Designing a minibinder against a Bacillota NUDIX hydrolase

The surface this binder covers on its target, a NUDIX hydrolase from Bacillota, consists mainly of β-strands and their neighbouring loops, with exposed backbone lying among aromatic and aliphatic side chains. Every structure and outcome here is computed by a model, and none has been tested experimentally.

Target sequence: MEHKTPKHIVAVAGYLTNEKDEVLLTKVHWRADTWELPGGQVEEGEALDQAVCREIKEETGLTVKPIGITGVYYNTSMHILAVVFKVAYVSGEIKIQSE

Starting binder, 93 residues: EKFKVFFFSPNGYGVDEEFEKNREALKEVKKELLEYMKENDIDILVFSEEIEELLKALAKKYGLSPSFYHIPKVILHALSWRLQEERRRRRRR

Co-folded model of the target and the binder:
């Protein structure tokens, strides 16, 4: 049989600031109600820069443009590779999404 | 679940009551993280378990509220970008 390819979840998050140097955060209710950068998992066939824009749009209503990377990390317990982008505001108004 | 959206300044400015409770602690966390990054010549972070342990230790050391337990990581990303911008300005200008 063929060689088994290791599998990893890929996640992205966006670091967005406004002109006052304030950071956009979202609060995710899971065990420890915490403030985090907006983001989520990359879907199959999706480029990472597309994923971060999609997640931010879904979570906040904002359109953003990725302009760099601030960090990369790997969670060995969950097998998650996470990439954090610096993003720039393009358009939109912040709105709270309920799920 | 539900998401709340809010802006937070890693330089100590904020618009939320939860931020005010953590304001002084976050200034100290930022100071220690900046020193760590400069001592290690880091401007793009490859997070390891060692860095995750440092972040947890700082949150505990300075008594951050549970809702702010992940803010030290946000501060690292803010510092990473700032240091990258500073390096870009020095190299070609």
């Amino acid at each position: 049989m063929e060689h088994k390819t290791p599998k990893h979840i890929v996640a992205v998050a966006g670091y967005l600031t406004n002109e006052k140097d304030e950071v956009l955060l979202t609060k995710v209710h899971w065990r420890a109600d915490t403030w985090e950068l907006p983001g989520g998992q990359v879907e199959e066939g999706e480029a990472l820069d597309q994923a971060v824009c999609r997640e931010i749009k879904e979570e906040t209503g904002l359109t953003v443009k990725p302009i760099g990377i601030t960090g990369v990390y790997y969670n060995t317990s969950m097998h998650i590779l996470a990439v954090v982008f610096k993003v720039a505001y393009v358009s939109g108004e912040i709105k709270i999404q309920s799920e | 679940e539900k998401f709340k959206v809010f802006f937070f300044s890693p330089n100590g400015y904020g618009v939320d009551e939860e931020f005010e409770k953590n304001r002084e602690a976050l200034k100290e966390v930022k100071k220690e993280l900046l020193e760590y990054m400069k001592e290690n010549d880091i401007d793009i972070l490859v997070f390891s378990e060692e860095i995750e342990e440092l972040l947890k230790a700082l949150a505990k050391k300075y008594g951050l509220s549970p809702s702010f337990y992940h803010i030290p990581k946000v501060i690292l990303h803010a510092l990473s970008w700032r240091l990258q911008e500073e390096r870009r300005r020095r190299r070609r200008r």

At the start, the binder's first strand and the following loop pair with the target's backbone at V23, L25 and K27. A second binder loop pairs with target T70 and V72, and the binder's third helix covers target L25, L37 and T70. All substitutions are in the binder, and each design is made from and compared with the incumbent, the best so far.

1. Q: What do the loop substitutions F7N and S67K do? A: They are predicted to weaken binding greatly. Binder F7 had rested against target N18, E22, L24 and I94, and binder S67 had formed a backbone hydrogen bond with target W35. The variant cannot be placed reliably, so its contacts offer no explanation. The starting design stays.

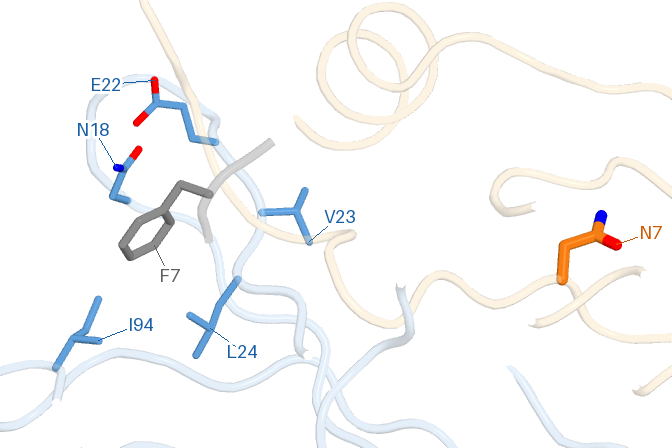
F7N near target N18, E22, L24 and I94, with the variant laid onto the earlier pose, the old side chain gray, the new one orange and target residues blue. The close-ups each come from a single predicted structure, whose polar contacts are dashed; some don't hold up in repeat predictions, and the text doesn't count them.

2. Q: How does the binder fare with V5A in its first strand and L45V in a loop? A: It outperforms the incumbent in silico, and both substitutions are kept. Alanine only grazes target L24 and I94, which valine had contacted, while binder V45 retains the backbone bonds to target T70 and V72. Binder F19 replaces K4 against target W35. These contacts do not clearly explain the gain.

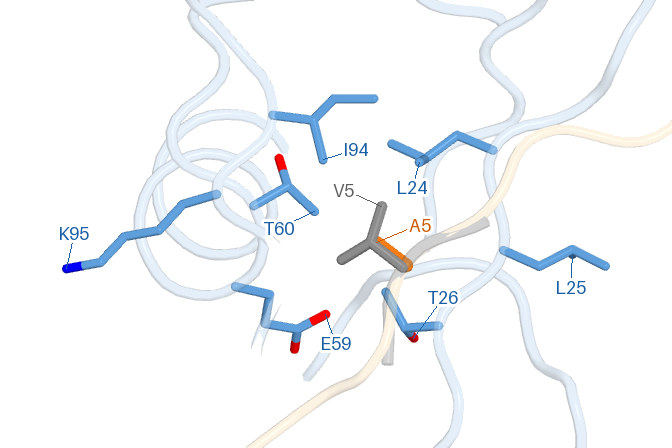
V5A with target L24, L25, T26 and I94.

3. Q: What follows from F3L, K4E and A5W in the first strand, with F47G in a loop? A: The modelled interaction gets much stronger, and all four carry forward. Binder W5 spreads across target L24, T26, I94, K95 and I96, where alanine had little reach. Binder L3 keeps contact with target E59, and E4 adds target H29 to its backbone pairing with K27. Binder G47 bonds to the backbone of target V72, which phenylalanine had only brushed. Broader hydrophobic cover and better pairing plausibly help, though no substitution is isolated.

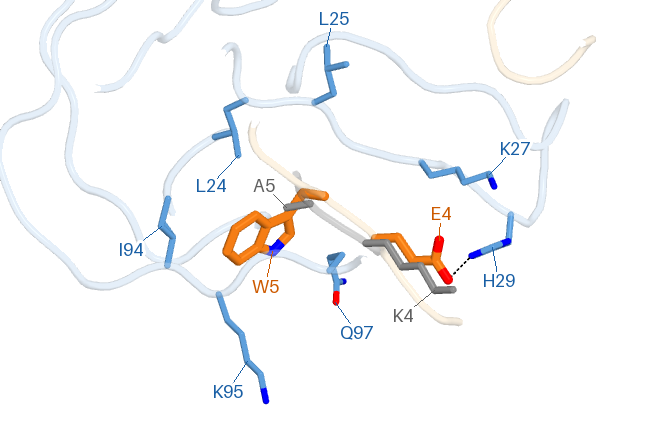
A5W and K4E with target L24, K27, H29, I94 and K95.

4. Q: What about K2I in the first strand and A78R in the third helix? A: Predicted binding is essentially unchanged, and the incumbent stays. Isoleucine sits more firmly against target H29 than lysine did. Arginine keeps alanine's contact with target Y15 and adds a salt bridge and a hydrogen bond to target D21. The charges match, but an exposed ion pair may barely repay the cost of shedding water.

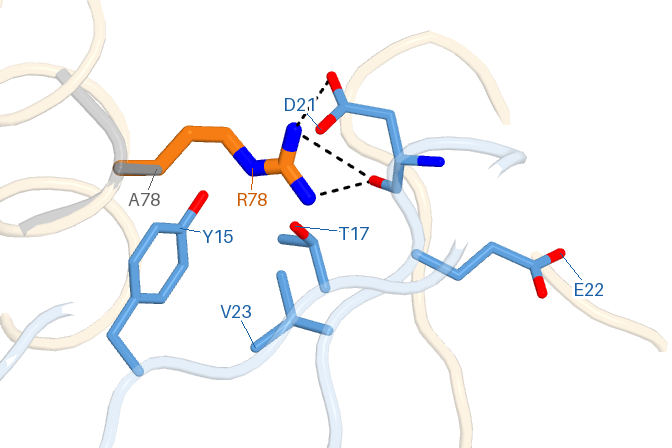
A78R with target Y15, D21 and V23.

5. Q: How do L3T, V45Y and Q84N, spread over strand, loop and helix, compare? A: They give a poorer predicted binder and are dropped. Binder position 3 trades target E59 for T26. The bulky binder Y45 reaches target G71 but loses valine's backbone bond to T70. Binder N84 lacks glutamine's hydrogen bond to the backbone of target I69, probably because it is shorter. A looser hold around target T70 may be the cost.

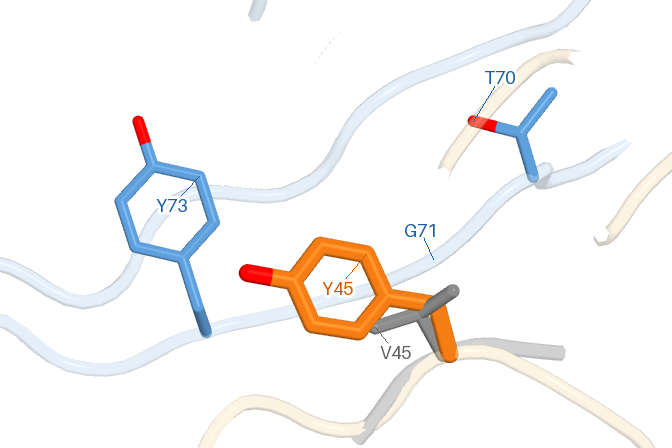
V45Y with target T70, G71 and Y73.

6. Q: What is the effect of the helix substitutions F19R and L76M with the loop substitutions G47S and S67L? A: The design underperforms by a wide margin in silico and is discarded. Binder L67 touches target D33 and W35 but lacks serine's backbone bond to W35, a possible cause. Binder S47 keeps its bond to target V72 and adds contacts with Y73 and Y74. Binder position 19 has no lasting contact before or after, and position 76 loses a faint one with target Y73.

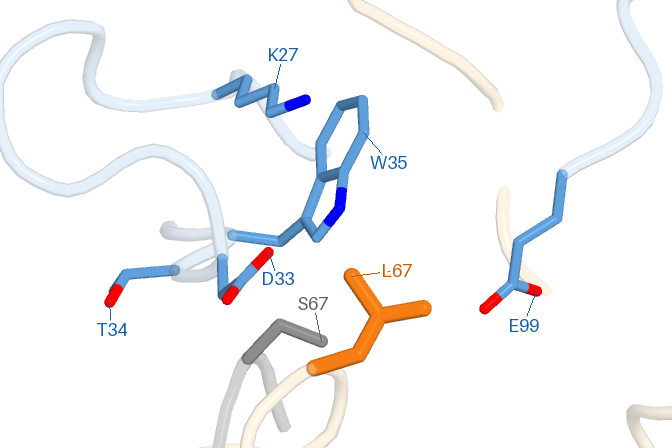
S67L with target D33, T34 and W35.

7. Q: What happens with S9F and D43P in loops and E18R in the first helix? A: The modelled interaction gets weaker, so the incumbent stands. Binder S9 had contacted target E22, while E18 had grazed target K27 and W35, and D43 had grazed target T70. None of the replacements holds a contact. Arginine could be repelled by target K27, and proline could strain its loop.

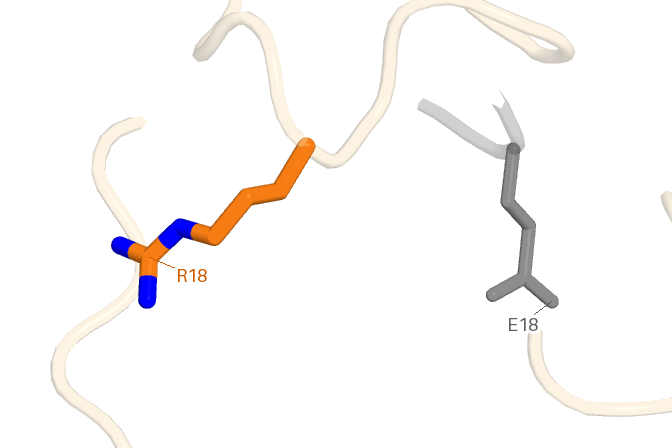
E18R with the old binder laid onto the new pose and no target residue near enough to draw.

8. Q: How do K73N and Q84E, both in the third helix, perform? A: The result is a far poorer predicted binder, and neither is kept. Lysine's long chain had lain against target Y73, whereas asparagine offers it a hydrogen bond. Glutamate cannot donate glutamine's hydrogen bond to the backbone of target I69, and binder S80 loses its packing against target T70. The helix appears less well seated, despite a new salt bridge from binder R82 to target D21.

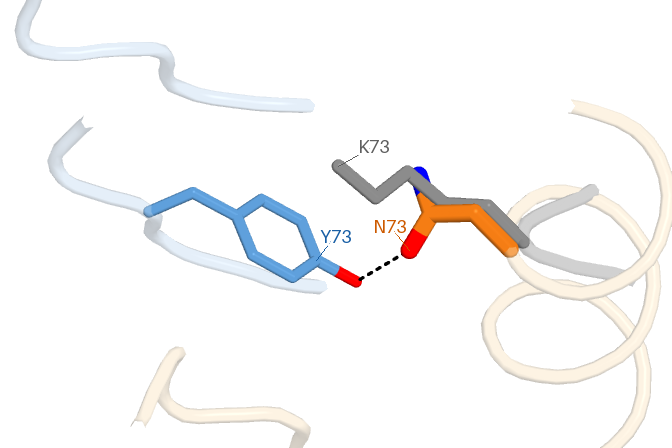
K73N beside target Y73.

9. Q: Do L3K, F7I and E18A, in and beyond the first strand, alter predicted binding? A: It stays about level, and the incumbent remains. Binder K3 only skims target E59, which leucine had contacted. Binder I7 keeps target E22 but gives up N18, L24 and I94, and A18 loses glutamate's faint contacts. This suggests that phenylalanine is not essential at binder position 7.

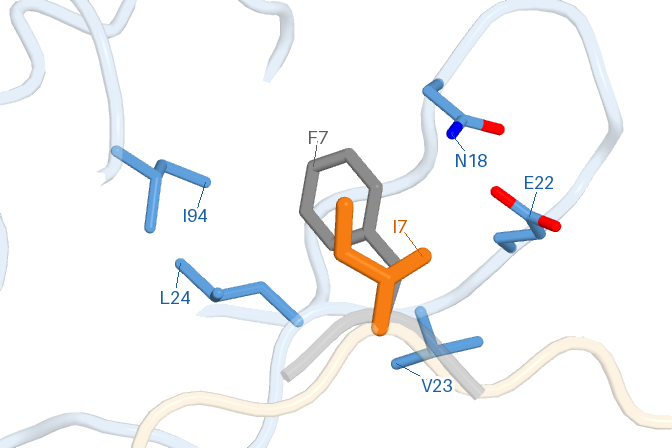
F7I with target N18, E22, L24 and I94.

10. Q: What comes of E4K and W5F in the first strand? A: The design matches the incumbent in silico and is not adopted. Binder position 4 switches its backbone partner from target K27 to V23, and the lysine lies near the acidic target D21 and E22. Binder F5 contacts target V23 and L25 instead of tryptophan's patch around L24 and I94. The strand seems able to pair in another register at little cost.

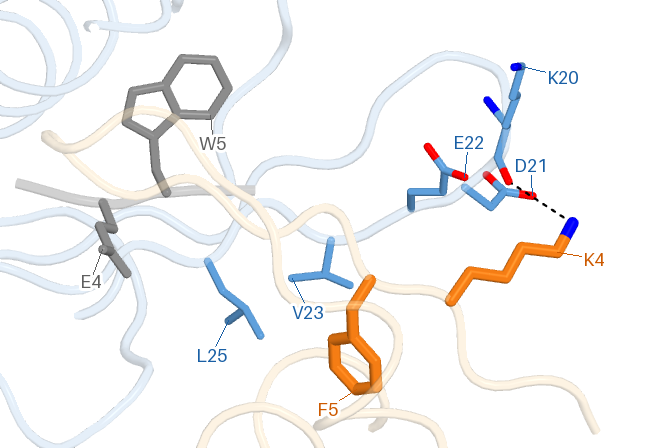
W5F and E4K with target D21, E22, V23 and L25, the old binder laid onto the new pose.

11. Q: And D16M in a loop with E18D in the first helix? A: The modelled interaction is about as strong as before, so neither is retained. Binder position 16 has no lasting target contact with either side chain. Binder D18 turns glutamate's glancing contact with target K27 into a salt bridge, again without a net gain.

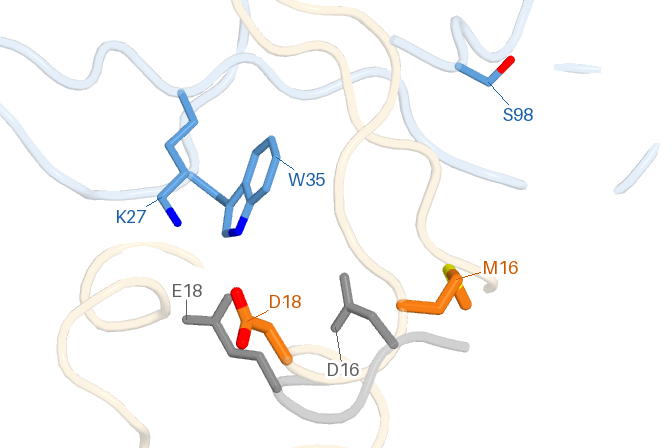
E18D and D16M with target K27 and W35.

12. Q: Where do E4D, W5D and F7H, in and just after the first strand, lead with K73I in the third helix? A: They are predicted to weaken binding and are set aside. The pose shifts, and binder positions 4 and 6 lose their backbone bonds to target K27 and L25. Binder H7 pairs with target D21 and V23, and I73 scarcely reaches target Y73. Binder D5 abandons the patch around target L24 and I94, plausibly because a small charged group suits it poorly.

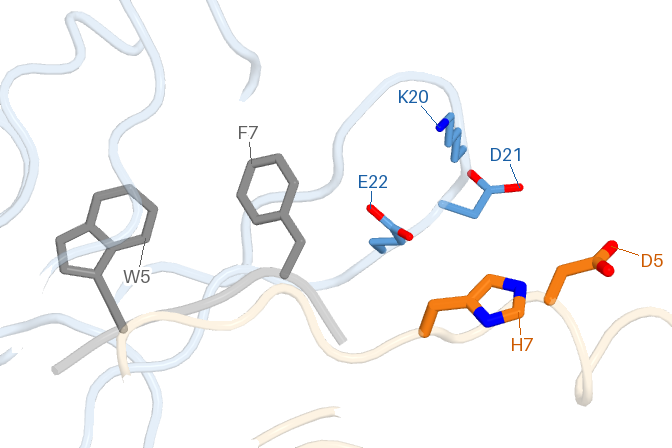
F7H and W5D with target K20, D21 and E22, the old binder laid onto the new pose.

13. Q: What results from E1S at the N-terminus, F7N in a loop and A78R in the third helix? A: This is a better predicted binder and becomes the incumbent. The pose shifts, with binder K2 now bonding to target T26 and K27, and F6 pairing with target V23 instead of L25. Binder S1 moves from near target W30 to V28. Binder N7 leaves phenylalanine's patch and bonds to the backbone of target K20, while R78 forms a salt bridge with target D21. F7N and A78R each appeared earlier in designs that brought no gain, so context or the new register may matter.

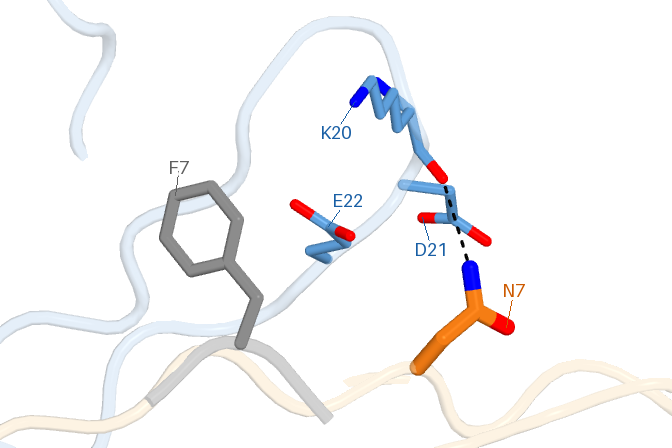
F7N with target K20, D21 and E22, the old binder laid onto the new pose.

14. Q: How does the binder respond to F6L in the first strand, Y13F and D16E in a loop, and K73A in the third helix? A: It underperforms in silico, and the incumbent holds. Binder L6 keeps target V23 and L25 but loses W35. Binder F13 lacks the hydroxyl that probably bonded to target E22, E16 loses aspartate's hydrogen bond to target W35, and A73 no longer reaches target Y73. Any of these losses could contribute.

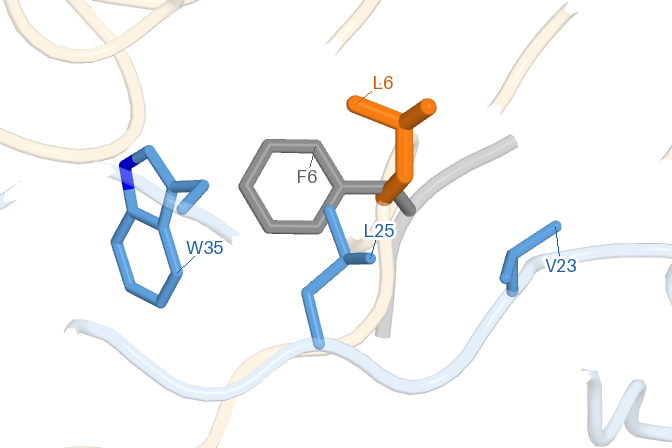
F6L with target V23, L25 and W35.

15. Q: What do L3R in the first strand and I44L and V45L in a loop bring? A: The modelled interaction gets weaker, and they are not kept. Binder R3 gives up leucine's contact with target T26 but bonds to the backbone of target E59 and K95. Binder L44 sits closer to target I69 and T70, and L45 adds packing against T70 while keeping its backbone bonds. The contacts do not explain the decline, although valine and isoleucine generally favor an extended backbone more than leucine does.

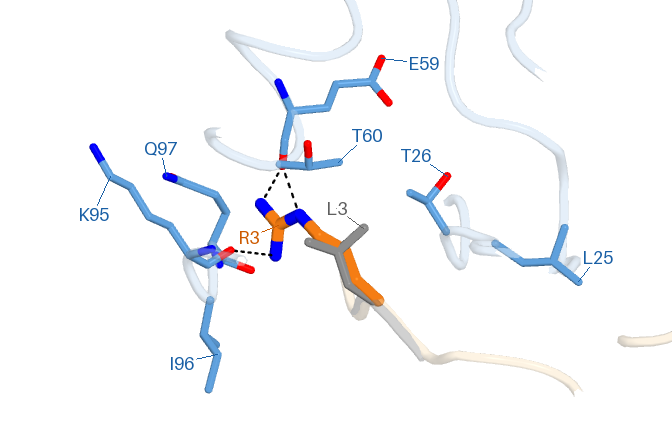
L3R with target T26, E59, T60, K95 and Q97.

16. Q: What is the outcome of K2E in the first strand and S67P in a loop? A: Predicted binding hardly changes, and the incumbent stays. Binder E2 preserves lysine's backbone bonds and adds a salt bridge to target K27. Binder P67 keeps the backbone bond to target W35 and also rests against that residue. Retaining these bonds may be why both are tolerated.

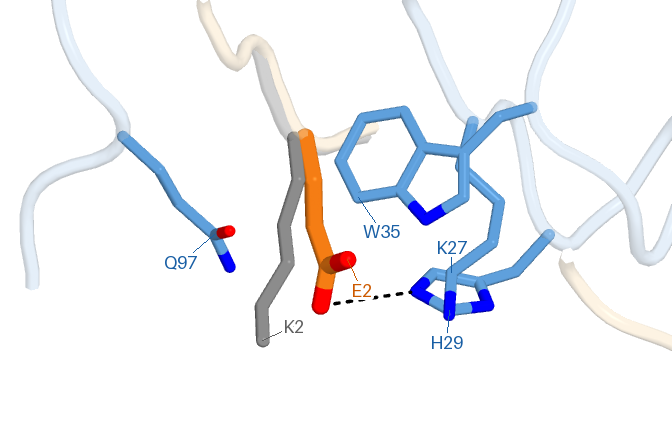
K2E with target K27, H29 and W35.

Design 13 is the best overall, a far better predicted binder than the start, with a confidently modelled interface. It carries E1S, F3L, K4E, V5W, F7N, L45V, F47G and A78R.

Final binder: SKLEWFNFSPNGYGVDEEFEKNREALKEVKKELLEYMKENDIDIVVGSEEIEELLKALAKKYGLSPSFYHIPKVILHRLSWRLQEERRRRRRR

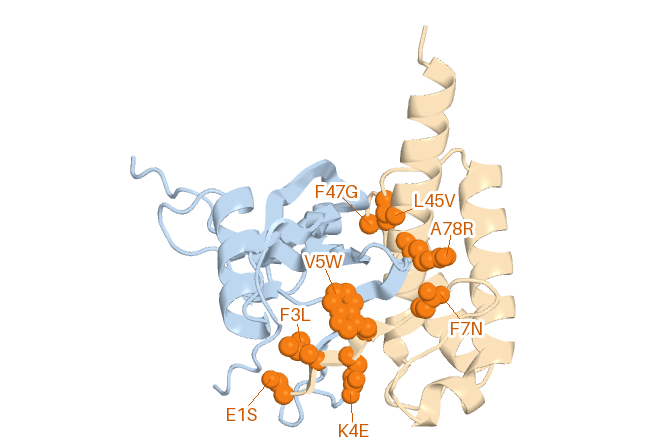
The final complex, with the target pale blue, the binder pale orange and side chains that differ from the start as orange spheres.

The predictions favor backbone pairing in three places: binder positions 2, 4 and 6 along target V23 to K27, positions 45 and 47 at target T70 and V72, and position 67 at target W35. Most substitutions came in groups, so side-chain preferences are inferences. The binder appears best served by a large aromatic at 5 over target L24 and I94, phenylalanine at 6 beside target L25 and W35, valine at 45, glycine at 47, and serine or proline at 67. Binder Y13 and D16 supply hydrogen bonds to target E22 and W35.

In the binder's third helix, the predictions favor lysine's long chain at 73 against target Y73 and glutamine's hydrogen-bond donor at 84 for target I69. V74, H77 and W81, never varied, cover the target around L25, L37 and T70. Choices to avoid, since they appear only in poorer predicted binders, include aspartate at 5, tyrosine or a return to leucine at 45, lysine or leucine at 67, shorter side chains at 73, and asparagine or glutamate at 84. Extra salt bridges do not reliably improve the predictions.